# Editing a minibinder against a PaaI family thioesterase

The target is a PaaI family thioesterase from Roseobacteraceae.

Target sequence: MSARETPMGEGFAPGPFQRLIGLEAPVIADGRATIRLVLGPDHMNRQDRPHGGLICTLLDCAMGEAVSHREGLPPYRSLTLNMSTSFLAAATGASITAEGWRTGGGRTTVFAEAVVRDEDGTVLATAQGTFRVKEP

Starting binder: DDDDDADSELLLRHLSSADREALLRALRRYAERYGTEDVSGMSDAELVNYALDLAFDHKGNFPFAN

Co-folded model of the target and the binder:
């Protein structure tokens, strides 16, 4: 590990898929993980709207960050086991923001929820997810 | 360990019957293909623990997000 480590809450080094998509570094505060994405042409589906799979990725990443975070400790490793998503509106702004938070569970099984919003606060999608976590 | 079994039971109770059976079927298939243990005698909770530990060790191609 390099001499400079990235602490929780200042953004993790993104995984390859997050880097490919261009997700901004997560911000974790008050038990919630927030991830912003500036929308570009490679994010669009055939109707020129953010791809539903992209929206799912944001929801999953926000929940994953929230369930993995530990104050002052390395994050848990996590696996998404189940995710249910509702698509509610189309994005009209230049960026979208996902917010995820823990809703329940125990030591190794964690439940979470997330929402993706447009710039004006309109809820675009929601999700519920179930995660397995493990110490690094 | 017994705490891991309890958490896996919590997971299984949280899921709908259909999602629970689908998860267990997928995990059994995964563990049979990539694991070294005979899983036929495991309880559902034991299977969940075993198979997900295999997945954390990056055994094979099981698509978990994040």
């Amino acid at each position: 590990m390099s001499a400079r480590e990235t602490p929780m809450g200042e953004g993790f080094a993104p995984g390859p898929f997050q880097r490919l998509i261009g997700l901004e570094a997560p911000v974790i505060a008050d038990g919630r993980a927030t991830i912003r994405l500036v929308l570009g042409p490679d994010h669009m589906n055939r109707q020129d709207r953010p791809h539903g799979g992209l929206i799912c990725t944001l929801l999953d990443c926000a929940m994953g960050e929230a369930v993995s975070h530990r104050e002052g400790l390395p994050p848990y490793r996590s696996l998404t086991l189940n995710m249910s998503t509702s698509f509610l509106a189309a994005a009209t702004g230049a960026s979208i923001t996902a917010e995820g938070w823990r809703t329940g569970g125990g030591r190794t099984t964690v439940f979470a929820e997330a929402v993706v919003r447009d710039e004006d606060g309109t809820v675009l999608a929601t999700a519920q997810g179930t995660f397995r976590v493990k110490e690094p | 360990d017994d705490d891991d079994d309890a958490d896996s039971e919590l997971l299984l109770r949280h899921l709908s019957s259909a999602d629970r059976e689908a998860l267990l079927r997928a995990l059994r298939r995964y563990a049979e293909r990539y694991g070294t243990e005979d899983v036929s005698g495991m309880s559902d909770a034991e299977l969940v623990n075993y198979a997900l530990d295999l997945a954390f060790d990056h055994k094979g191609n099981f698509p978990f997000a994040n």

Nothing here has been assayed, so every structure and every effect on binding is a model's prediction.

## 1. L11N and D19N

The starting binder is the template, the best design so far. Its L11, in helix 1, rests against target L81, T109 and T130, while D19 in helix 2 grazes target N82. Briefly, what do L11N and D19N do to predicted binding?

They impair it greatly, and the template stays. The mutant cannot be placed reliably on the target. A polar amide probably suits leucine's largely nonpolar site poorly, though D19N may contribute.

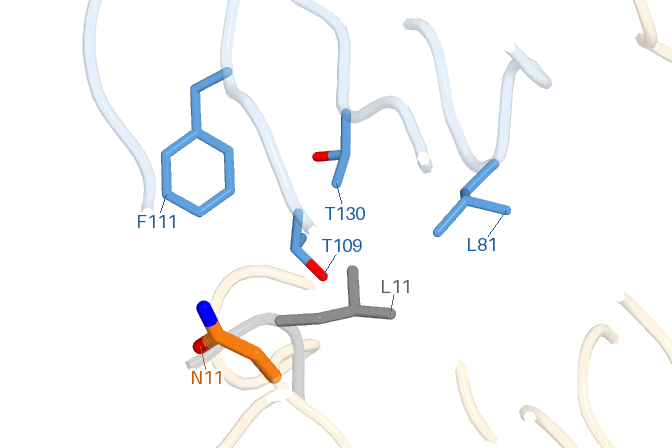
L11N beside target L81, T109, F111 and T130, with the old side chain gray, the new one orange and target residues blue. The close-ups each come from a single predicted structure, whose polar contacts are dashed; the text follows the consensus of the predictions, so the two can differ.

## 2. K59P and F64G

Both edits lie in the binder's C-terminal loop, where K59 has no lasting target contact and F64 only brushes target L79, T80 and L81. Does this mutant gain or lose predicted affinity?

It gains a great deal and becomes the template. Binder G64 forms a backbone-to-backbone hydrogen bond with target T80, binder N66 forms another with target S78, and P59 lightly touches target R77. Binder L52 and F62 also settle against target L79 and L81, respectively. Glycine may let the loop lie along the target's strand, while proline may steady its approach.

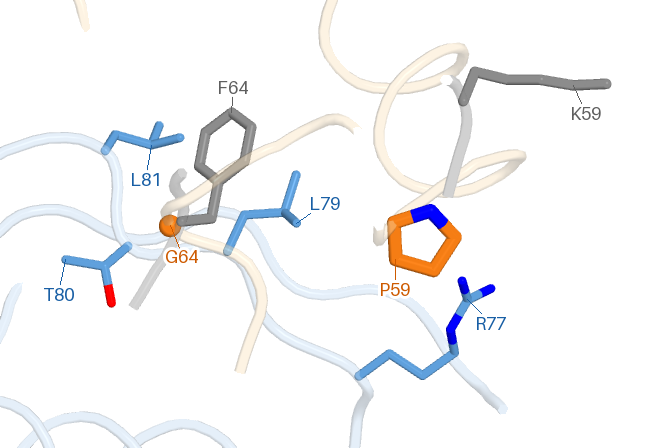
F64G and K59P near target R77, L79, T80 and L81.

## 3. Y30F and G64F

Binder Y30, in helix 2, makes no steady contact, and G64 bonds to the backbone of target T80. Would Y30F with G64F be expected to tighten or loosen the binder's hold on the target?

They would loosen it greatly, so the template is kept. F30 stays off the target. The restored F64 leans on target T80 without the backbone bond, and binder L52 leaves target L79, although binder D19 gains a hydrogen bond to target N82. This suggests that the loop needs glycine's small size or flexibility, even with P59 present.

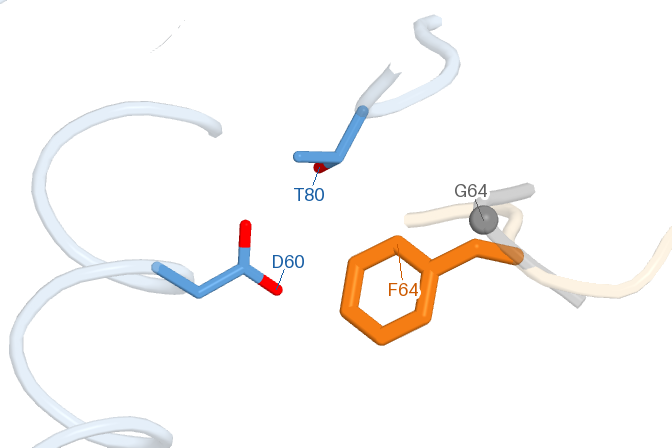
G64F beside target D60 and T80.

## 4. H14Y and A65L

Binder H14, in helix 1, lies against target F111, and loop residue A65 skims target S78 and L79. What is the predicted verdict on H14Y with A65L?

Unfavorable, with far weaker binding, and neither edit is kept. Y14 reaches target T130 as well as F111, L65 meets target L79, and binder D57 gains a salt bridge to target K134. However, binder F62 loses target L81. The added bulk may push the loop out of its better position.

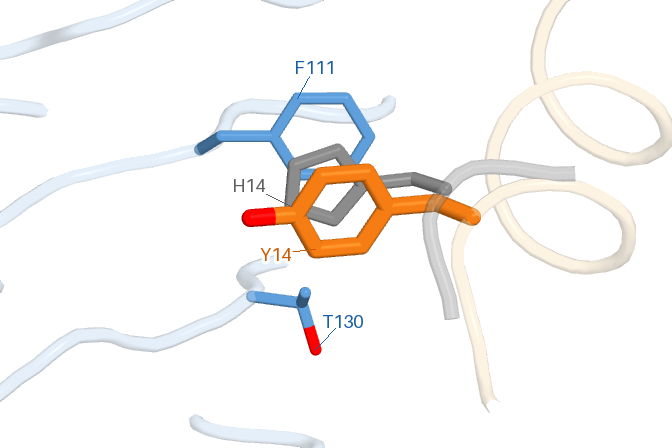
H14Y beside target F111 and T130.

## 5. S8E and D19N

In helix 1, binder S8 hydrogen-bonds to target R132, while binder D19 is at the edge of target N82. What do S8E and D19N do to the modelled strength of the complex?

They weaken it sharply and are dropped. Yet E8 forms a salt bridge with target R132, N19 still grazes target N82, and binder N66 adds side-on contact with target S78. These contacts do not explain the loss, and either edit could be responsible.

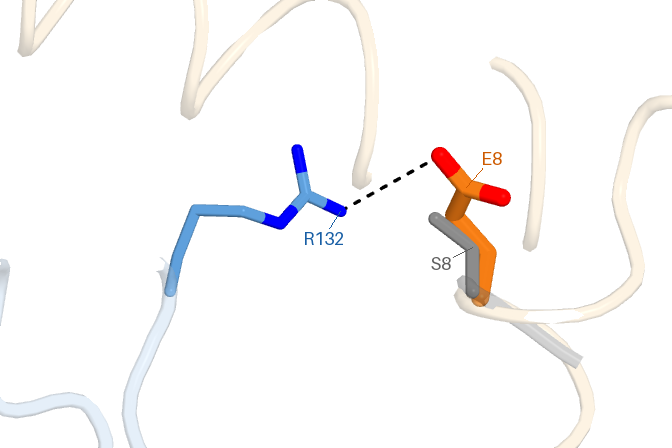
S8E beside target R132.

## 6. Y30F and D53E

Neither Y30 nor helix 3 residue D53 holds a steady target contact in the template. Is there any predicted binding benefit from Y30F with D53E?

Yes, a clear one, and both edits enter the template. E53 forms a salt bridge with target K134, a pairing D53 made in the starting binder, while binder N49 loses its hydrogen bond to target R132. Glutamate's longer reach plausibly helps. F30 remains out of contact but could act through the binder's fold, so neither edit gets sole credit.

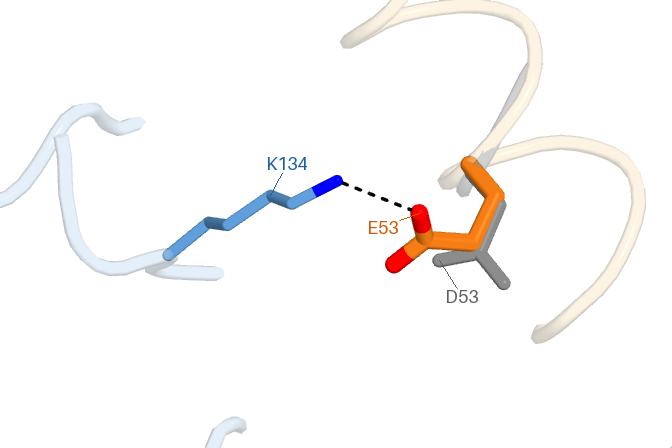
D53E beside target K134.

## 7. D4S and S8D

Binder D4, in helix 1, forms a salt bridge with target R107, and S8 hydrogen-bonds to target R132. In short, how do D4S and S8D affect predicted binding?

They impair it, and the template stands. D8 gains a salt bridge to target R132, but S4 hardly reaches target R107, and binder A55 loses its contact with target L79. Giving up the R107 pairing may be costly. As with S8E, an acid at position 8 brings no net gain in this combination.

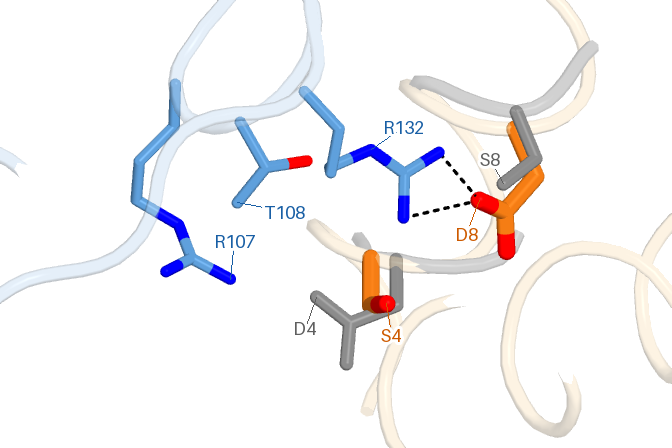
S8D and D4S near target R107, T108 and R132.

## 8. F62Y and A65R

In the binder's loop, F62 sits against target L79 and L81, while A65 brushes target S78 and L79. Is the F62Y, A65R mutant predicted to gain or lose affinity?

It loses affinity and is set aside. Y62 keeps target L79 and hydrogen-bonds to the backbone of target T80, but gives up L81. R65 touches target L79 while bringing positive charge close to target R77, and binder A55 slips off L79. Charge repulsion and poorer nonpolar contact are both plausible causes.

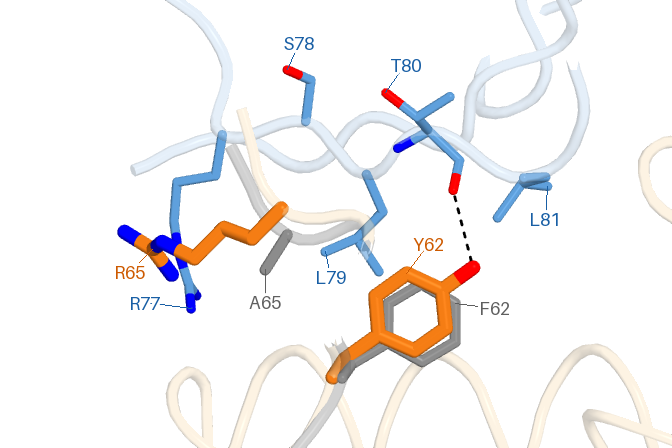
F62Y and A65R along target R77, S78, L79, T80 and L81.

## 9. L11M and F56L

Binder L11 contacts target L81, T109 and T130. F56, in helix 3, nestles among target R77, S78, L79, R132, V133 and K134, with a backbone hydrogen bond to R77. Would L11M with F56L make a better or worse binder in the model?

A much worse one, leaving the template unchanged. L56 keeps the backbone bond but loses target S78, R132 and V133. M11 trades target L81 for F111. Binder D7 also loses its backbone bond to target T109, and binder A55 loses target L79. Leucine probably cannot fill the space that the broad F56 ring occupies, though methionine may also disturb helix 1.

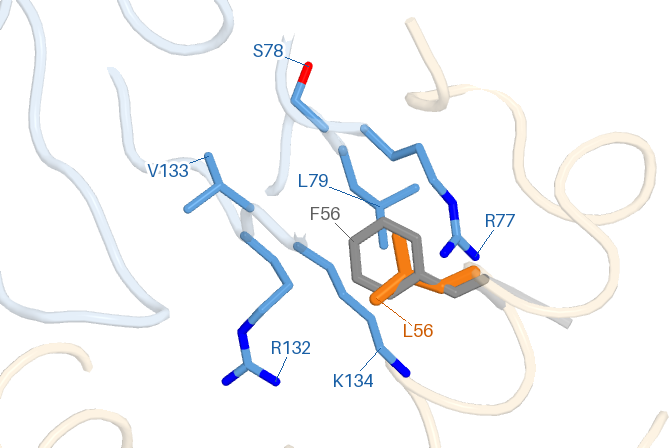
F56L among target R77, S78, L79, R132, V133 and K134.

## 10. L52V and A55L

In helix 3, binder L52 spans target L79, L81 and R132, and A55 touches target L79. What is the model's binding verdict on L52V with A55L?

Strongly unfavorable, so both are discarded. V52 retains only target R132, while L55 still contacts just target L79. Binder N49 regains its hydrogen bond to target R132. Valine seems too short to reach the target's leucines, and the extra bulk at position 55 evidently does not compensate.

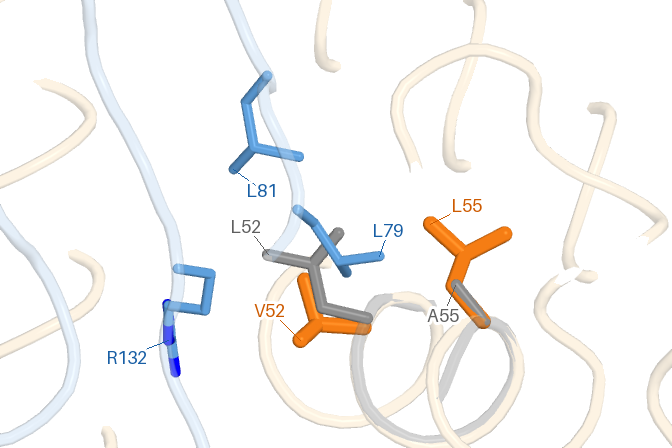
L52V and A55L near target L79, L81 and R132.

## 11. L23A and F62Y

Binder L23, in helix 2, just reaches target L81, while F62 covers target L79 and L81. How do L23A and F62Y change the complex's predicted strength?

They reduce it greatly, and the template remains. A23 has no steady target contact, and Y62 again exchanges target L81 for a hydrogen bond to the T80 backbone. Both edits withdraw nonpolar contact from L81, which may explain the loss. Shortening L23 could also loosen the binder's own core.

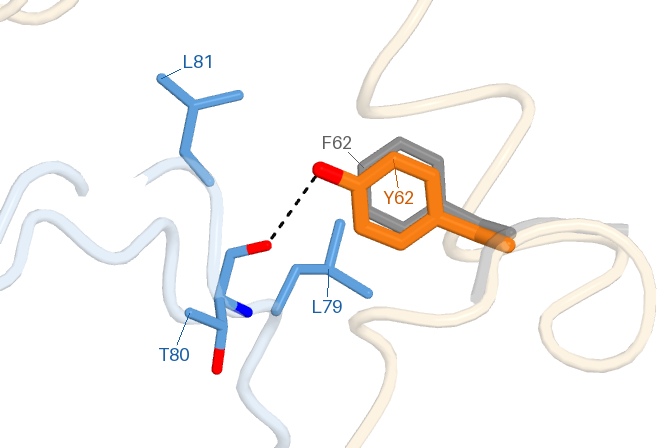
F62Y beside target L79, T80 and L81.

## 12. L11Y and D19T

Binder L11 lies against target L81, T109 and T130, and D19 skims target N82. Does the model find any benefit in L11Y with D19T?

None. The pair is a large predicted liability and is not kept. Y11 touches the same target residues as leucine, and T19 loses only a faint contact, so the contacts explain little. Tyrosine may fit awkwardly, or helix 2 may prefer aspartate at position 19.

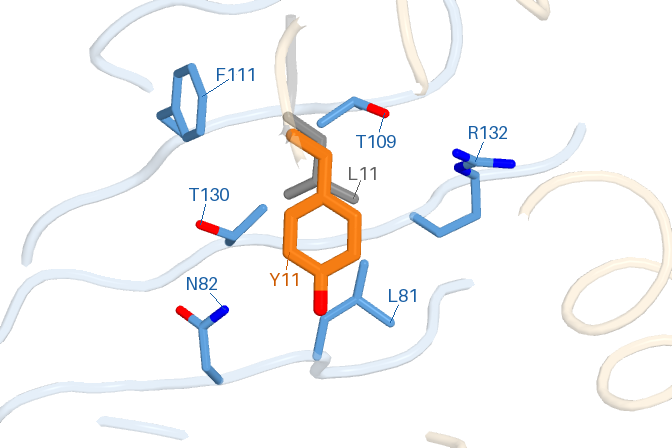
L11Y among target L81, N82, T109, F111, T130 and R132.

## 13. F62L and N66M

Binder F62 contacts target L79 and L81. The terminal N66 pairs its backbone with that of target S78 and makes further hydrogen bonds to target S78 and T80. Briefly, what happens to predicted binding with F62L and N66M?

It is badly impaired, and the template holds. L62 has no lasting contact, and M66 merely brushes target D60, S78 and T80. Binder L52 and A55 both lose target L79, although binder E53 now lies against target K134. The loop probably loses its nonpolar and polar anchors together.

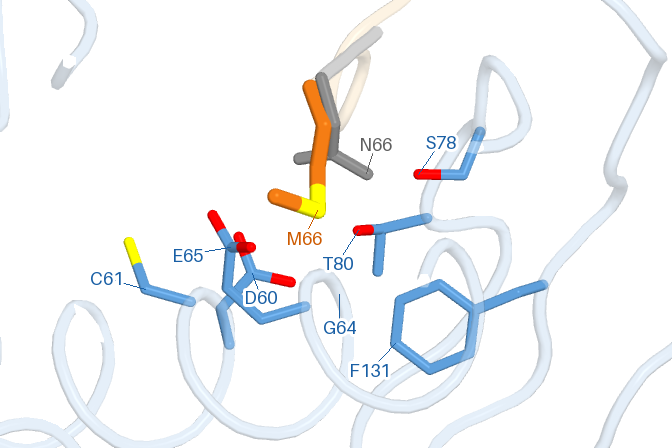
N66M near the target's D60, C61, G64, E65, S78, T80 and F131.

## 14. L52E and A65S

Binder L52 rests on target L79, L81 and R132, while A65 grazes target S78 and L79. Does L52E with A65S gain or lose computed affinity?

It loses a great deal and is not carried forward. E52 keeps its neighbors and adds a salt bridge to target R132, while S65 changes little. Binder L23, N49 and N66 even gain contacts with target L81, R132 and S78, respectively. Burying a charge beside the target's leucines may cost more than these additions repay.

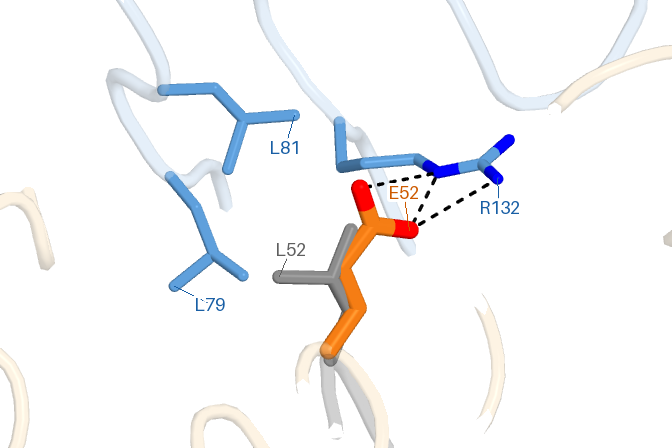
L52E beside target L79, L81 and R132.

## 15. L11Y and F56Y

Binder L11 meets target L81, T109 and T130, and F56 sits between the target's R77–L79 and R132–K134 stretches. Would L11Y with F56Y be predicted to bind better or worse?

Far worse, so the template stays. No trustworthy bound arrangement emerges. The earlier L11Y mutant could still be placed on the target, which casts suspicion on the added hydroxyl at position 56, or on the two tyrosines together.

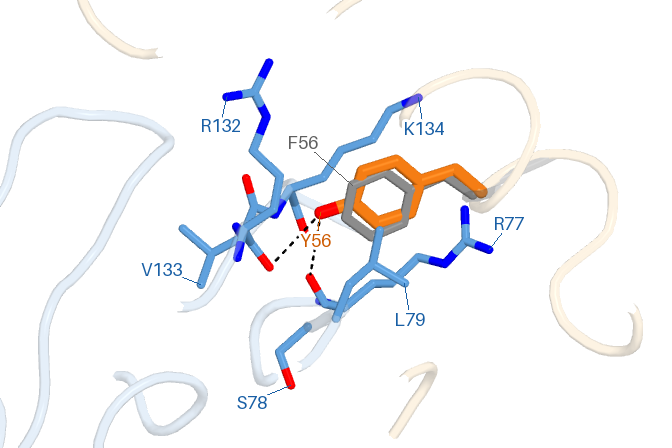
F56Y among target R77, S78, L79, R132, V133 and K134.

## 16. A55G and F56Y

Binder A55 touches target L79, and its neighbor F56 contacts target R77–L79 and R132–K134. What is the predicted verdict on A55G with F56Y?

Unfavorable, with much weaker binding, and neither edit is adopted. Again the mutant has no reliable placement. F56Y is common to both of these results, suggesting that its site tolerates a hydroxyl poorly. Glycine also removes a contacting methyl group and may destabilize helix 3.

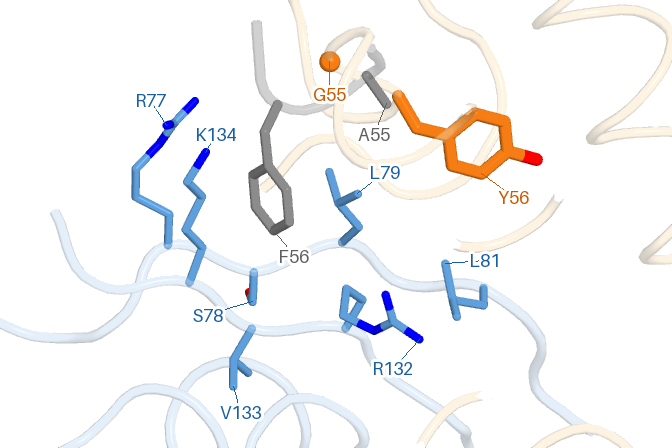
F56Y and A55G, laid onto the earlier design's pose, near target R77–L79, L81 and R132–K134.

## 17. V48A and L54V

In helix 3, binder V48 lightly touches target R132, and L54 has no steady target contact. What do V48A and L54V do to the computed strength of the complex?

They weaken it, and the template is retained. A48 still grazes target R132 and V54 stays off the target, but binder L52 and A55 both lose target L79. The smaller side chains may alter how helix 3 sits within the binder, shifting the residues that face the target.

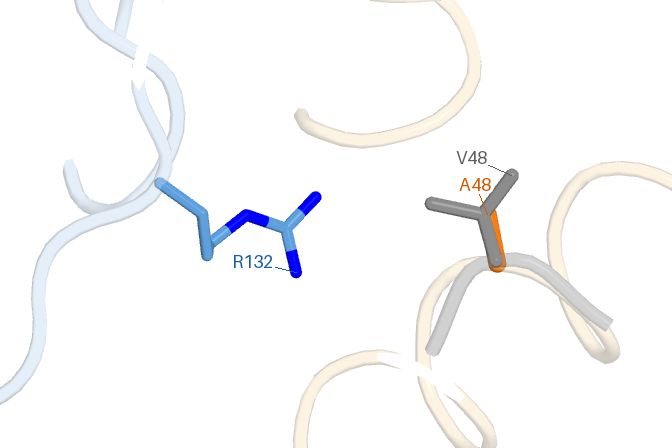
V48A beside target R132.

## The best design and what the target wants

The best design is the mutant 6 template, carrying Y30F, D53E, K59P and F64G. It is predicted to bind far better than the starting binder, with a confidently modelled interface.

Final binder: DDDDDADSELLLRHLSSADREALLRALRRFAERYGTEDVSGMSDAELVNYALELAFDHPGNFPGAN

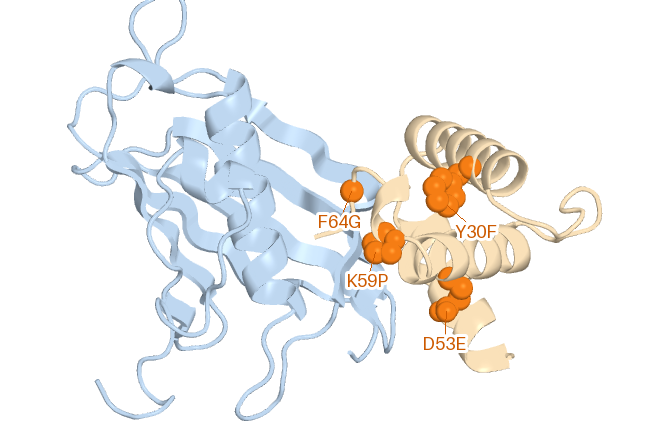
The final complex, with the target pale blue, the binder pale orange and side chains that differ from the start as orange spheres.

The predictions favor nonpolar side chains of the right shape over the target's strands. In the binder, that means L11 against target L81, T109 and T130, L52 and F62 over target L79 and L81, and A55 beside target L79. Binder F56 fills the site between target R77–L79 and R132–K134, while binder L10 and H14 cover target F111.

Around this center, they favor binder acids D4 and E53 facing target R107 and K134. Binder D7 hydrogen-bonds to target R107–T109, and a small, neutral S8 to target R132. The binder's loop does best with P59, G64, a small A65 and a polar N66, letting its backbone pair with target S78 and T80.

Since edits came in pairs, individual preferences remain inferences. Still, the predictions argue against shrinking the nonpolar anchors or adding polar groups to them, putting bulk at binder positions 64 and 65, and placing positive charge near target R77. A new salt bridge or hydrogen bond is not enough in itself, as every mutant that adds a salt bridge to target R132 is predicted to bind worse.